# Nanobody substitutions against the transcriptional regulator LeuO

The surface that this nanobody covered on LeuO, an HTH-type transcriptional regulator from Enterobacteriaceae, combined a helical face of nonpolar and polar side chains with a loop bearing a phenylalanine and an isoleucine.

Target sequence: MAKLYELKKFDLNLLVVFECIYQHLSISQAARTLFITPSAVSQSLQRLRNQLNDPLFIRSGKGMSPTTLAVNLHRHLEKKPQPAGADD

Starting nanobody sequence: DVQLVESGGGLVQPGGSLRLSCAASGFTSSILSMGWFRQAPGKEREFIGSINVSDGRTFYAVSEKGRFTISRDNSKNTLYLQMNSLRPEDTAVYYCAALDRRGWKWRTYWGQGTLVTVSS

Folding the sequences together gives this model.
């Protein structure tokens, strides 16, 4: 059973934040893209981490690297971009 | 489609106040937030602040906190920017924007902008 079911119900905004971080591998760039502050992006990421029990992105030298779960989540979202309420 | 039309720009004296409005139409339930940006001549477009459509939570760029206030009238689908204590460096084209969320994808809609000139 995928935890994506729980994300669909509560955390659609968190998935947008996740994907934006994934594409930029940068909290500050994601913040600019999403009309929010870097602090707000970090807080959203922390909430998603708590819900998935996974860091999703970890420090890797000077930057960020996705975890295995984050890579898989990204692939799932890329193939199936229809969370709840998107089809109409 | 989302359409955004800013109004309220003009010439104002230093120290003055101005309220910008952004009339929005074509909104869907997928709109996550609305915000204000500005672009001064020769500079990059800069984030001023935003408001979350569902809960009214606001975010401001650090440099503009305290002088500018963002609010939204849900019944009219209108976003406001109240600007106080205006300075010549606030002269810019001010843009309303809306962040549309469709699943994990996003799209930004922009208005055409309204010019604010702060000059003696």
């Amino acid at each position: 059973m995928a935890k994506l079911y729980e994300l669909k119900k509560f955390d659609l905004n968190l998935l947008v934040v996740f994907e934006c971080i994934y594409q930029h591998l940068s909290i500050s760039q994601a913040a600019r893209t999403l009309f929010i502050t870097p602090s707000a992006v970090s807080q959203s990421l922390q909430r998603l981490r708590n819900q998935l029990n996974d860091p999703l992105f970890i420090r890797s030298g000077k930057g960020m690297s996705p975890t295995t779960l984050a890579v898989n989540l990204h692939r799932h979202l890329e193939k199936k971009p229809q969370p709840a309420g998107a089809d109409d | 489609d989302v359409q955004l039309v800013e109004s309220g720009g003009g010439l104002v004296q230093p120290g003055g106040s101005l309220r910008l409005s952004c009339a929005a139409s074509g909104f869907t339930s997928s709109i996550l937030s609305m915000g204000w940006f500005r672009q001064a001549p020769g500079k990059e477009r800069e984030f001023i602040g935003s408001i979350n459509v569902s809960d009214g939570r606001t975010f401001y760029a650090v440099s503009e906190k305290g002088r500018f206030t963002i609010s939204r009238d849900n019944s009219k689908n209108t976003l406001y920017l109240q600007m106080n204590s205006l300075r010549p460096e606030d002269t810019a084209v001010y843009y309303c924007a809306a962040l549309d969320r469709r699943g994990w994808k996003w799209r930004t809609y922009w208005g055409q902008g309204t010019l604010v000139t702060v000059s003696s």

Residues are numbered sequentially along each chain, not by an antibody scheme. All structures were modelled, and each substitution's effect on binding was computed rather than measured.

In the starting design, the target's Phe35 lay among the binder's Phe37, Phe47, Ser50, Ala97, Leu99 and Thr108. Phe59 of CDR2 covered the target's Ile36 and Ala40, while Arg101, Trp104 and Trp106 of CDR3 met the helices. Each variant was made from, and compared with, the best design so far.

## L99Y

Leu99 in CDR3, which rested against the target's Leu34 and Phe35, was replaced by tyrosine. Predicted binding was weaker, and leucine stayed. The variant could not be placed reliably on the target, perhaps because the rigid ring needed more room.

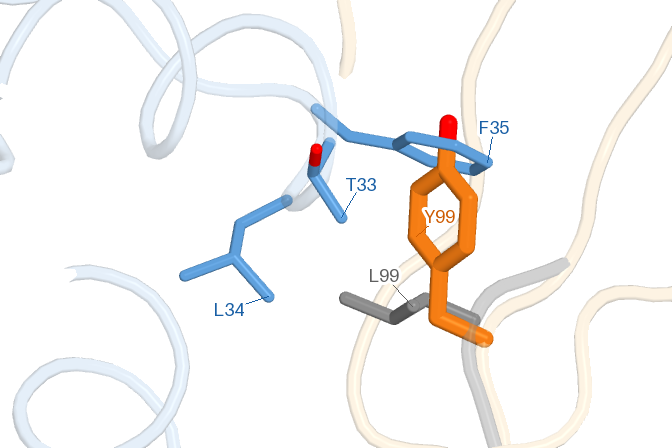
L99Y overlaid on the earlier pose, with the old side chain gray, the new one orange and target Thr33, Leu34 and Phe35 blue. Only one of the repeated predictions is pictured each time, with dashes for its possible hydrogen bonds; the discussion ignores those that don't recur across predictions.

## G35I

The binder's Gly35, in CDR1, only grazed the target's Phe35. With isoleucine there, the design ranked worse and was set aside. No dependable complex emerged; a branched side chain may have taken space needed by the target's ring.

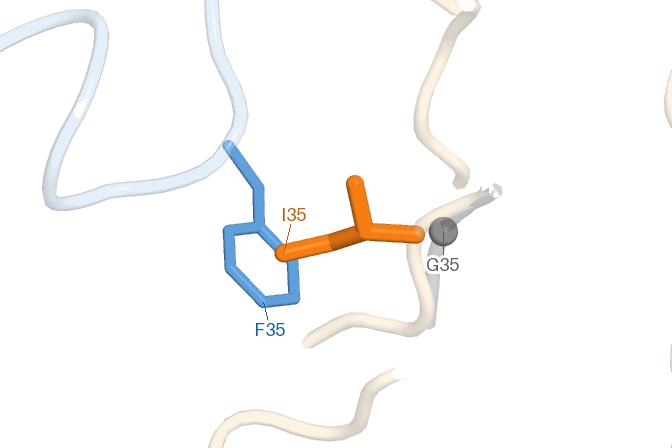
G35I overlaid on the earlier pose, beside target Phe35.

## S50Y

Ser50 in CDR2 touched the target's Phe35 and hydrogen-bonded to its backbone. Substituting tyrosine was predicted to be harmful, so serine remained. The binding geometry became uncertain. Tyrosine probably held its hydroxyl too far out to make the same bond.

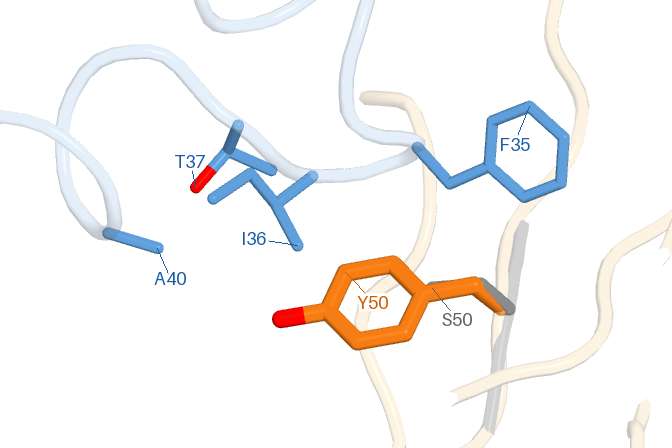
S50Y overlaid on the earlier pose, with target Phe35, Ile36, Thr37 and Ala40.

## L99K

Lysine replaced the binder's Leu99 beside the target's Leu34 and Phe35. The variant ranked about the same and was not adopted. Lys99 kept both contacts, presumably through its methylene chain, and hydrogen-bonded to the backbone of target Thr33. The binder's Ser33 gained a bond to the backbone of target Leu34, but its Phe47 lost contact with target Phe35 and Ile36, possibly cancelling the gains.

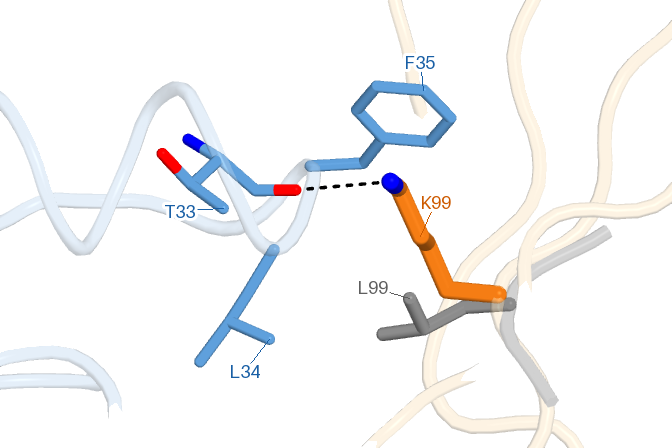
L99K with target Thr33, Leu34 and Phe35.

## A97F

Ala97 in CDR3, another neighbor of the target's Phe35, became phenylalanine. This weakened predicted binding, and alanine was retained. The model gave no trustworthy arrangement, suggesting that a second ring crowded a space suited to a methyl group.

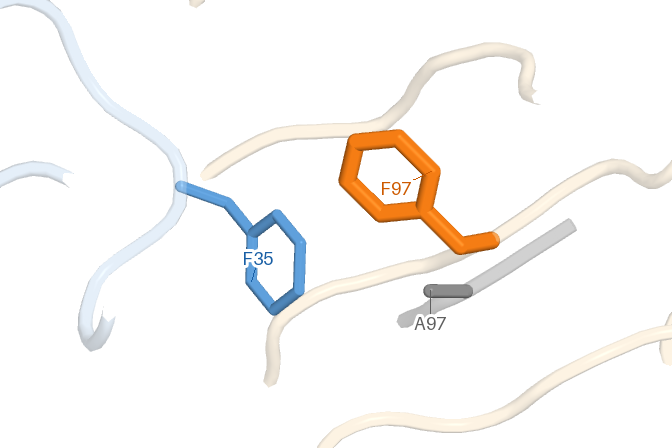
A97F beside target Phe35.

## S50A

Alanine removed the hydroxyl of the binder's Ser50, the residue bonded to the backbone of target Phe35. The variant ranked worse and was dropped. Its position on the target was unresolved. Since alanine adds no bulk, the missing hydrogen bond was the likely cause.

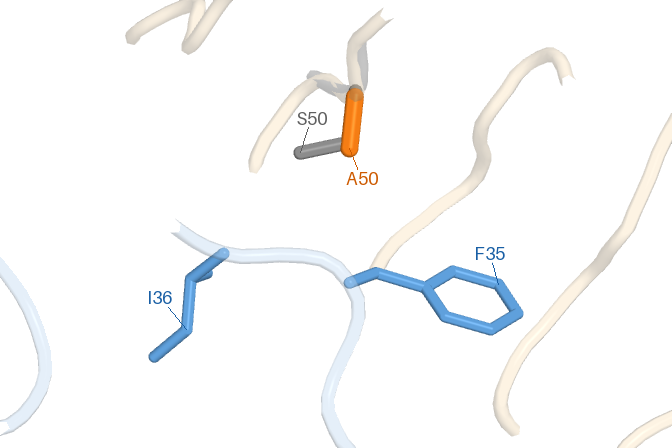
S50A overlaid on the earlier pose, with target Phe35 and Ile36.

## R57T

Arg57 in CDR2, which had no lasting contact with the target, was changed to threonine. The substitution was predicted to be harmless but was not carried forward. Thr57 also found no partner, and the binder's Phe47 lost contact with target Ile36 at no evident cost.

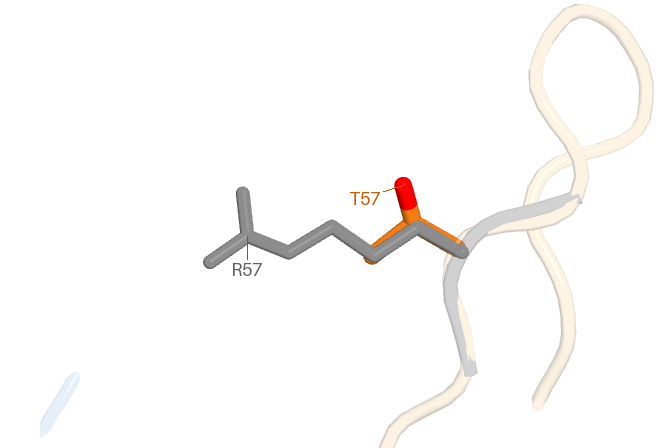
R57T with the old binder overlaid on the new pose and no target residue near enough to draw.

## G35L

Leucine was placed at the binder's Gly35, on the fringe of target Phe35. Predicted binding was weaker, so glycine stayed. As with isoleucine, no convincing complex formed, which suggested that the absence of a side chain left room for the target's ring.

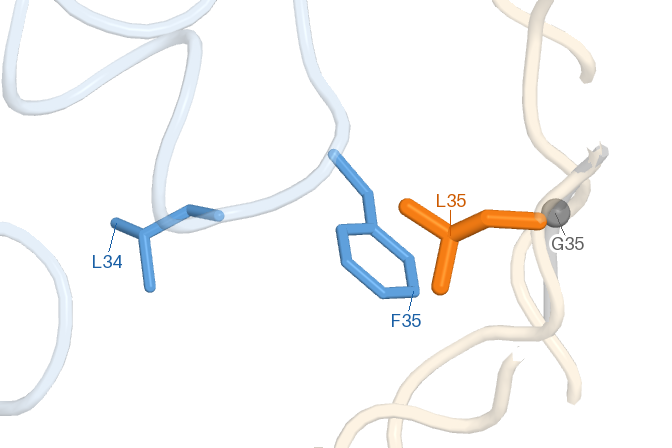
G35L overlaid on the earlier pose, with target Leu34 and Phe35.

## L32Y

Leu32 in CDR1 made no consistent contact with the target and was replaced by tyrosine. Predicted binding was far stronger, and this became the best design so far. Tyr32 hydrogen-bonded to the target's Asn13 and lay against Val16. Elsewhere, the backbone of binder Trp104 gained a bond to target Gln23, while binder Trp106 lost contact with Cys20 and Gln23. Tyrosine probably suited this mixed patch by offering a ring to the valine and a hydroxyl to the amide.

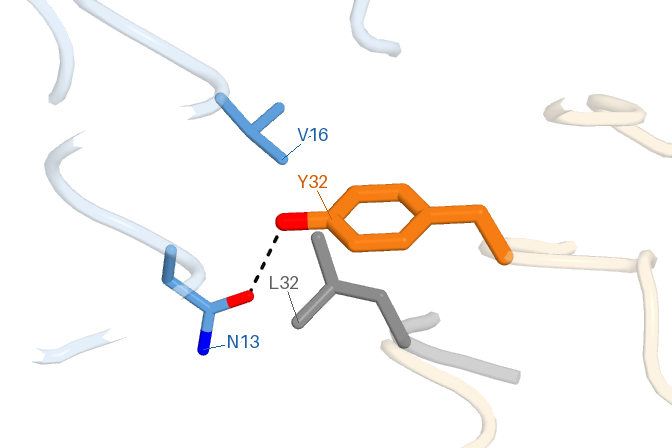
L32Y with target Asn13 and Val16.

## S29L

With Tyr32 in place, leucine replaced Ser29, a CDR1 residue without a steady target partner. The variant ranked worse and was not kept. Leu29 made no steady contact either, so the contacts did not explain the loss.

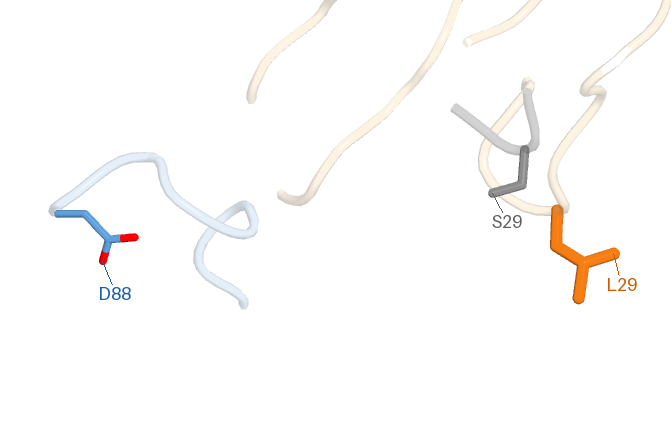
S29L near target Asp88.

## S29N

The same unengaged Ser29 of the binder was changed to asparagine. Predicted binding was essentially unchanged, and serine remained. Asn29 likewise did not engage the target. The position may simply have preferred a polar residue.

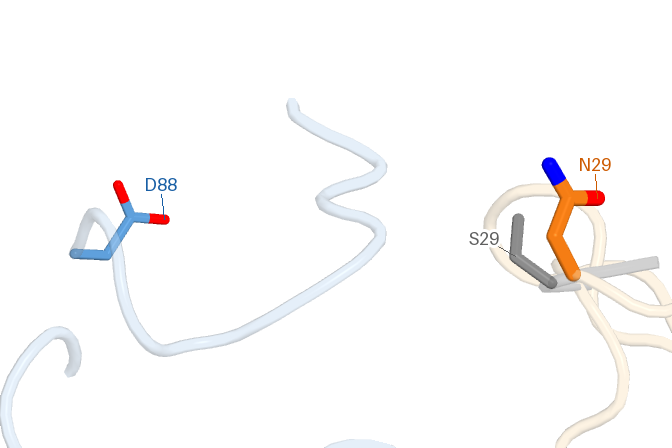
S29N near target Asp88.

## S50M

Methionine took the place of the binder's Ser50, which touched and hydrogen-bonded to target Phe35. The design ranked far worse and was discarded. It had no well-defined binding mode. Together with tyrosine and alanine, this implied that the site needed both small size and a hydroxyl.

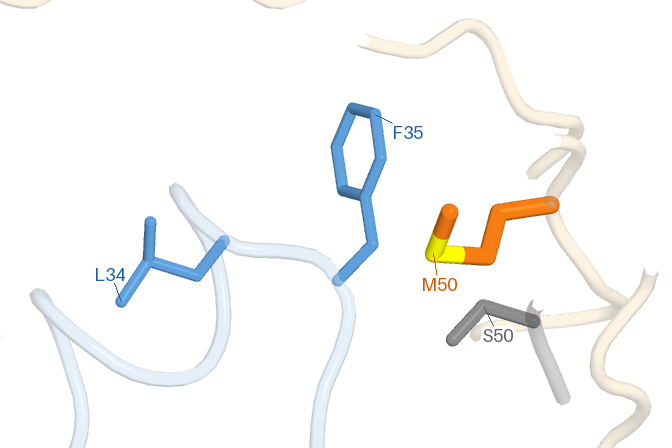
S50M with target Leu34 and Phe35.

## W106F

Trp106 in CDR3, now lying against the target's Val16, Thr33 and Leu34, was reduced to phenylalanine. The substitution was predicted to be helpful and joined L32Y in the best design so far. Phe106 kept the Val16 and Leu34 contacts but not Thr33. No new contact accounted for the gain, although the smaller ring may have fitted the helical surface more easily.

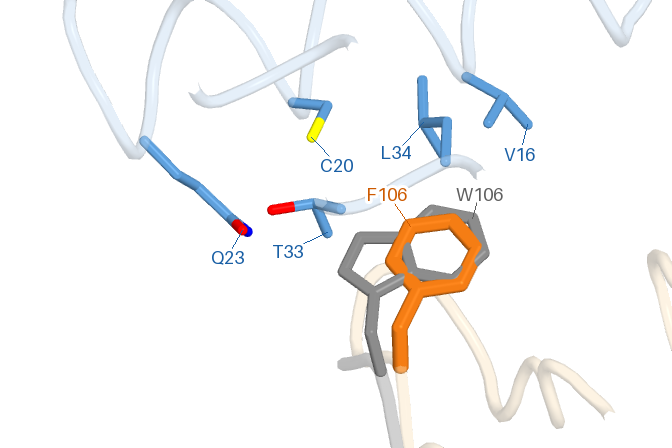
W106F with target Val16, Cys20, Gln23, Thr33 and Leu34.

## S33Y

The binder's Ser33, in CDR1, lightly brushed the target's Leu34 and Phe35. Tyrosine there made predicted binding much weaker, and serine was retained. Tyr33 did rest against target Phe35 and Ile36, but its bulk may have disturbed the fit around that loop.

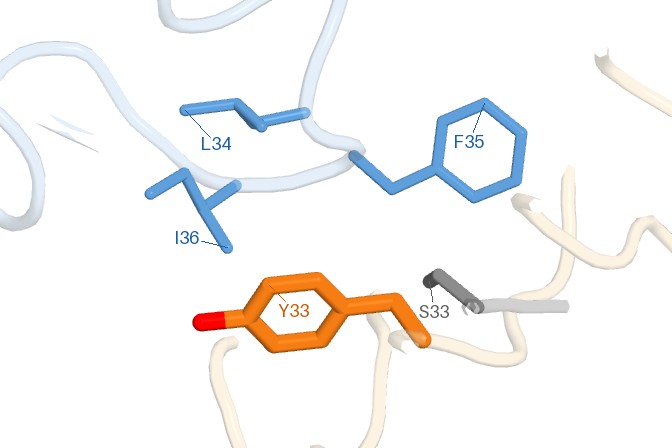
S33Y with target Leu34, Phe35 and Ile36.

## L99Q

Glutamine was substituted for the binder's Leu99, still in contact with target Leu34 and Phe35. The variant ranked far worse and was dropped. It could not be positioned with confidence. Glutamine probably brought its polar amide into the nonpolar patch, whereas the longer lysine could carry its charge beyond it.

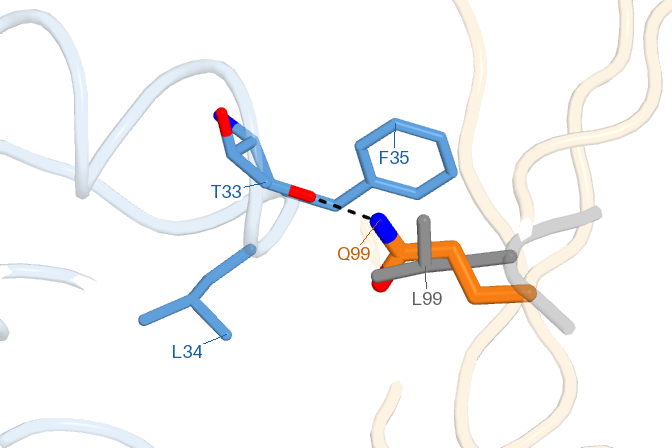
L99Q with target Thr33, Leu34 and Phe35.

## R57N

The binder's Arg57, which now lay near the like-charged Arg47 of the target, became asparagine. Predicted binding was about the same, so arginine stayed. Asn57 had no stable target contact, and binder Arg101 lost its contact with target Val16. Any repulsion between the arginines apparently mattered little.

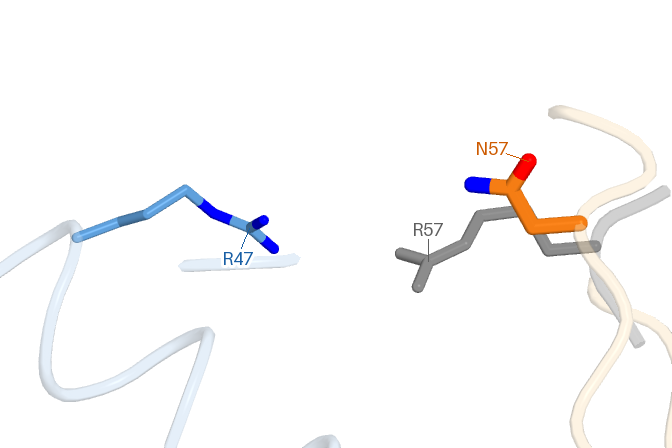
R57N near target Arg47.

## R101I

Arg101 in CDR3, which leaned on the target's Val16, was replaced by isoleucine. The variant ranked better and became the best design so far. Ile101 only skimmed target Val16 and Gln82, but binder Phe106 gained contacts with Glu19, Cys20 and Gln23. The benefit may therefore have been indirect, with the shorter side chain letting CDR3 settle against the helix.

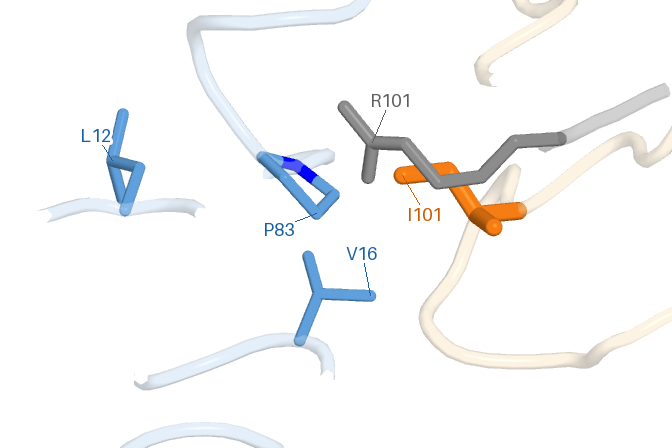
R101I with target Leu12, Val16 and Pro83.

## L99Y alongside L32Y, W106F and R101I

Tyrosine replaced Leu99 in the updated binder, where leucine still met target Leu34 and Phe35. The substitution was predicted to be very harmful and was not kept. Again no reliable complex emerged, suggesting that the changes elsewhere had made no room for a ring here.

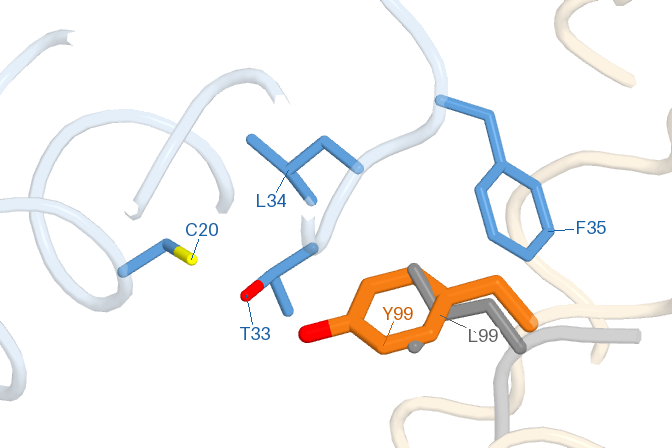
L99Y with target Cys20, Thr33, Leu34 and Phe35.

## F59R

Phe59 in CDR2, which covered the target's Ile36 and Ala40, was changed to arginine. The ranking hardly moved, and phenylalanine remained. Arg59 kept only the Ile36 contact, while binder Leu99 gained one with target Thr33. Arginine's aliphatic stem probably stood in for part of the ring.

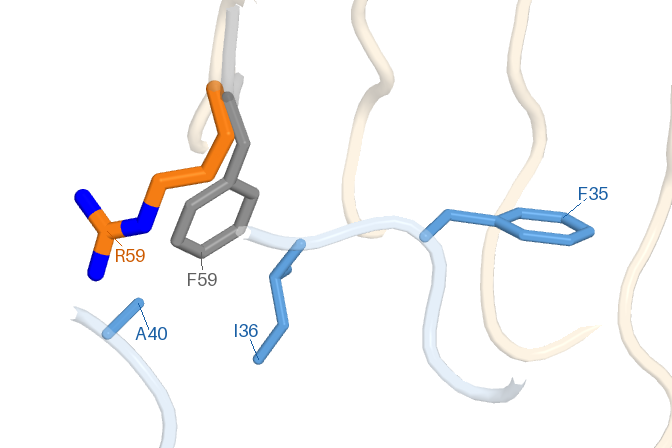
F59R with target Phe35, Ile36 and Ala40.

## The design with L32Y, R101I and W106F

The best design overall carried L32Y, R101I and W106F. It ranked far better than the start, and its interface was predicted with confidence.

Final nanobody sequence: DVQLVESGGGLVQPGGSLRLSCAASGFTSSIYSMGWFRQAPGKEREFIGSINVSDGRTFYAVSEKGRFTISRDNSKNTLYLQMNSLRPEDTAVYYCAALDIRGWKFRTYWGQGTLVTVSS

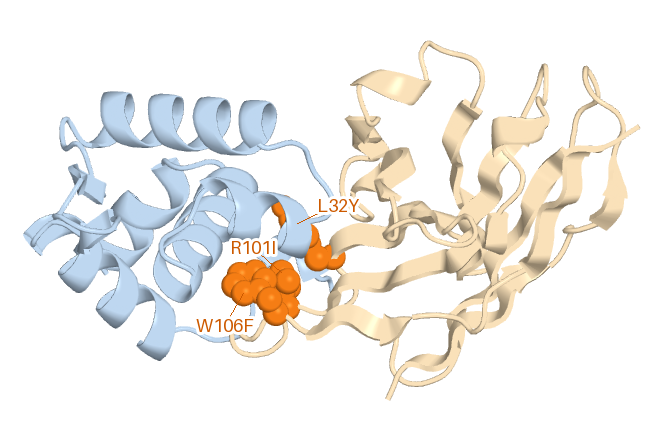
The whole final complex, with the target pale blue, the binder pale orange and the side chains changed by L32Y, R101I and W106F as orange spheres.

## What LeuO wants from a binder

The predictions favored a close-fitting pocket for the target's Phe35, built from the binder's Phe37, Phe47, Ser50, Ala97, Leu99 and Thr108. Position 50 did best with serine's short reach to the target backbone. Position 99 called for an aliphatic stretch, which leucine or lysine supplied.

On the helical face, they favored tyrosine at binder position 32, covering target Val16 and joining the binder's Asn52 and Asp55 in hydrogen bonds to Asn13. The binder's Trp104 lay against target Leu15, Val16, Glu19 and Leu77, while phenylalanine outranked tryptophan at 106 and isoleucine outranked arginine at 101. Binder positions 57 and 59 tolerated the changes tried.

The predictions argued against bulky residues at binder positions 33, 35, 50 and 97, removal of the hydroxyl at 50, tyrosine or glutamine at 99, and leucine at 29.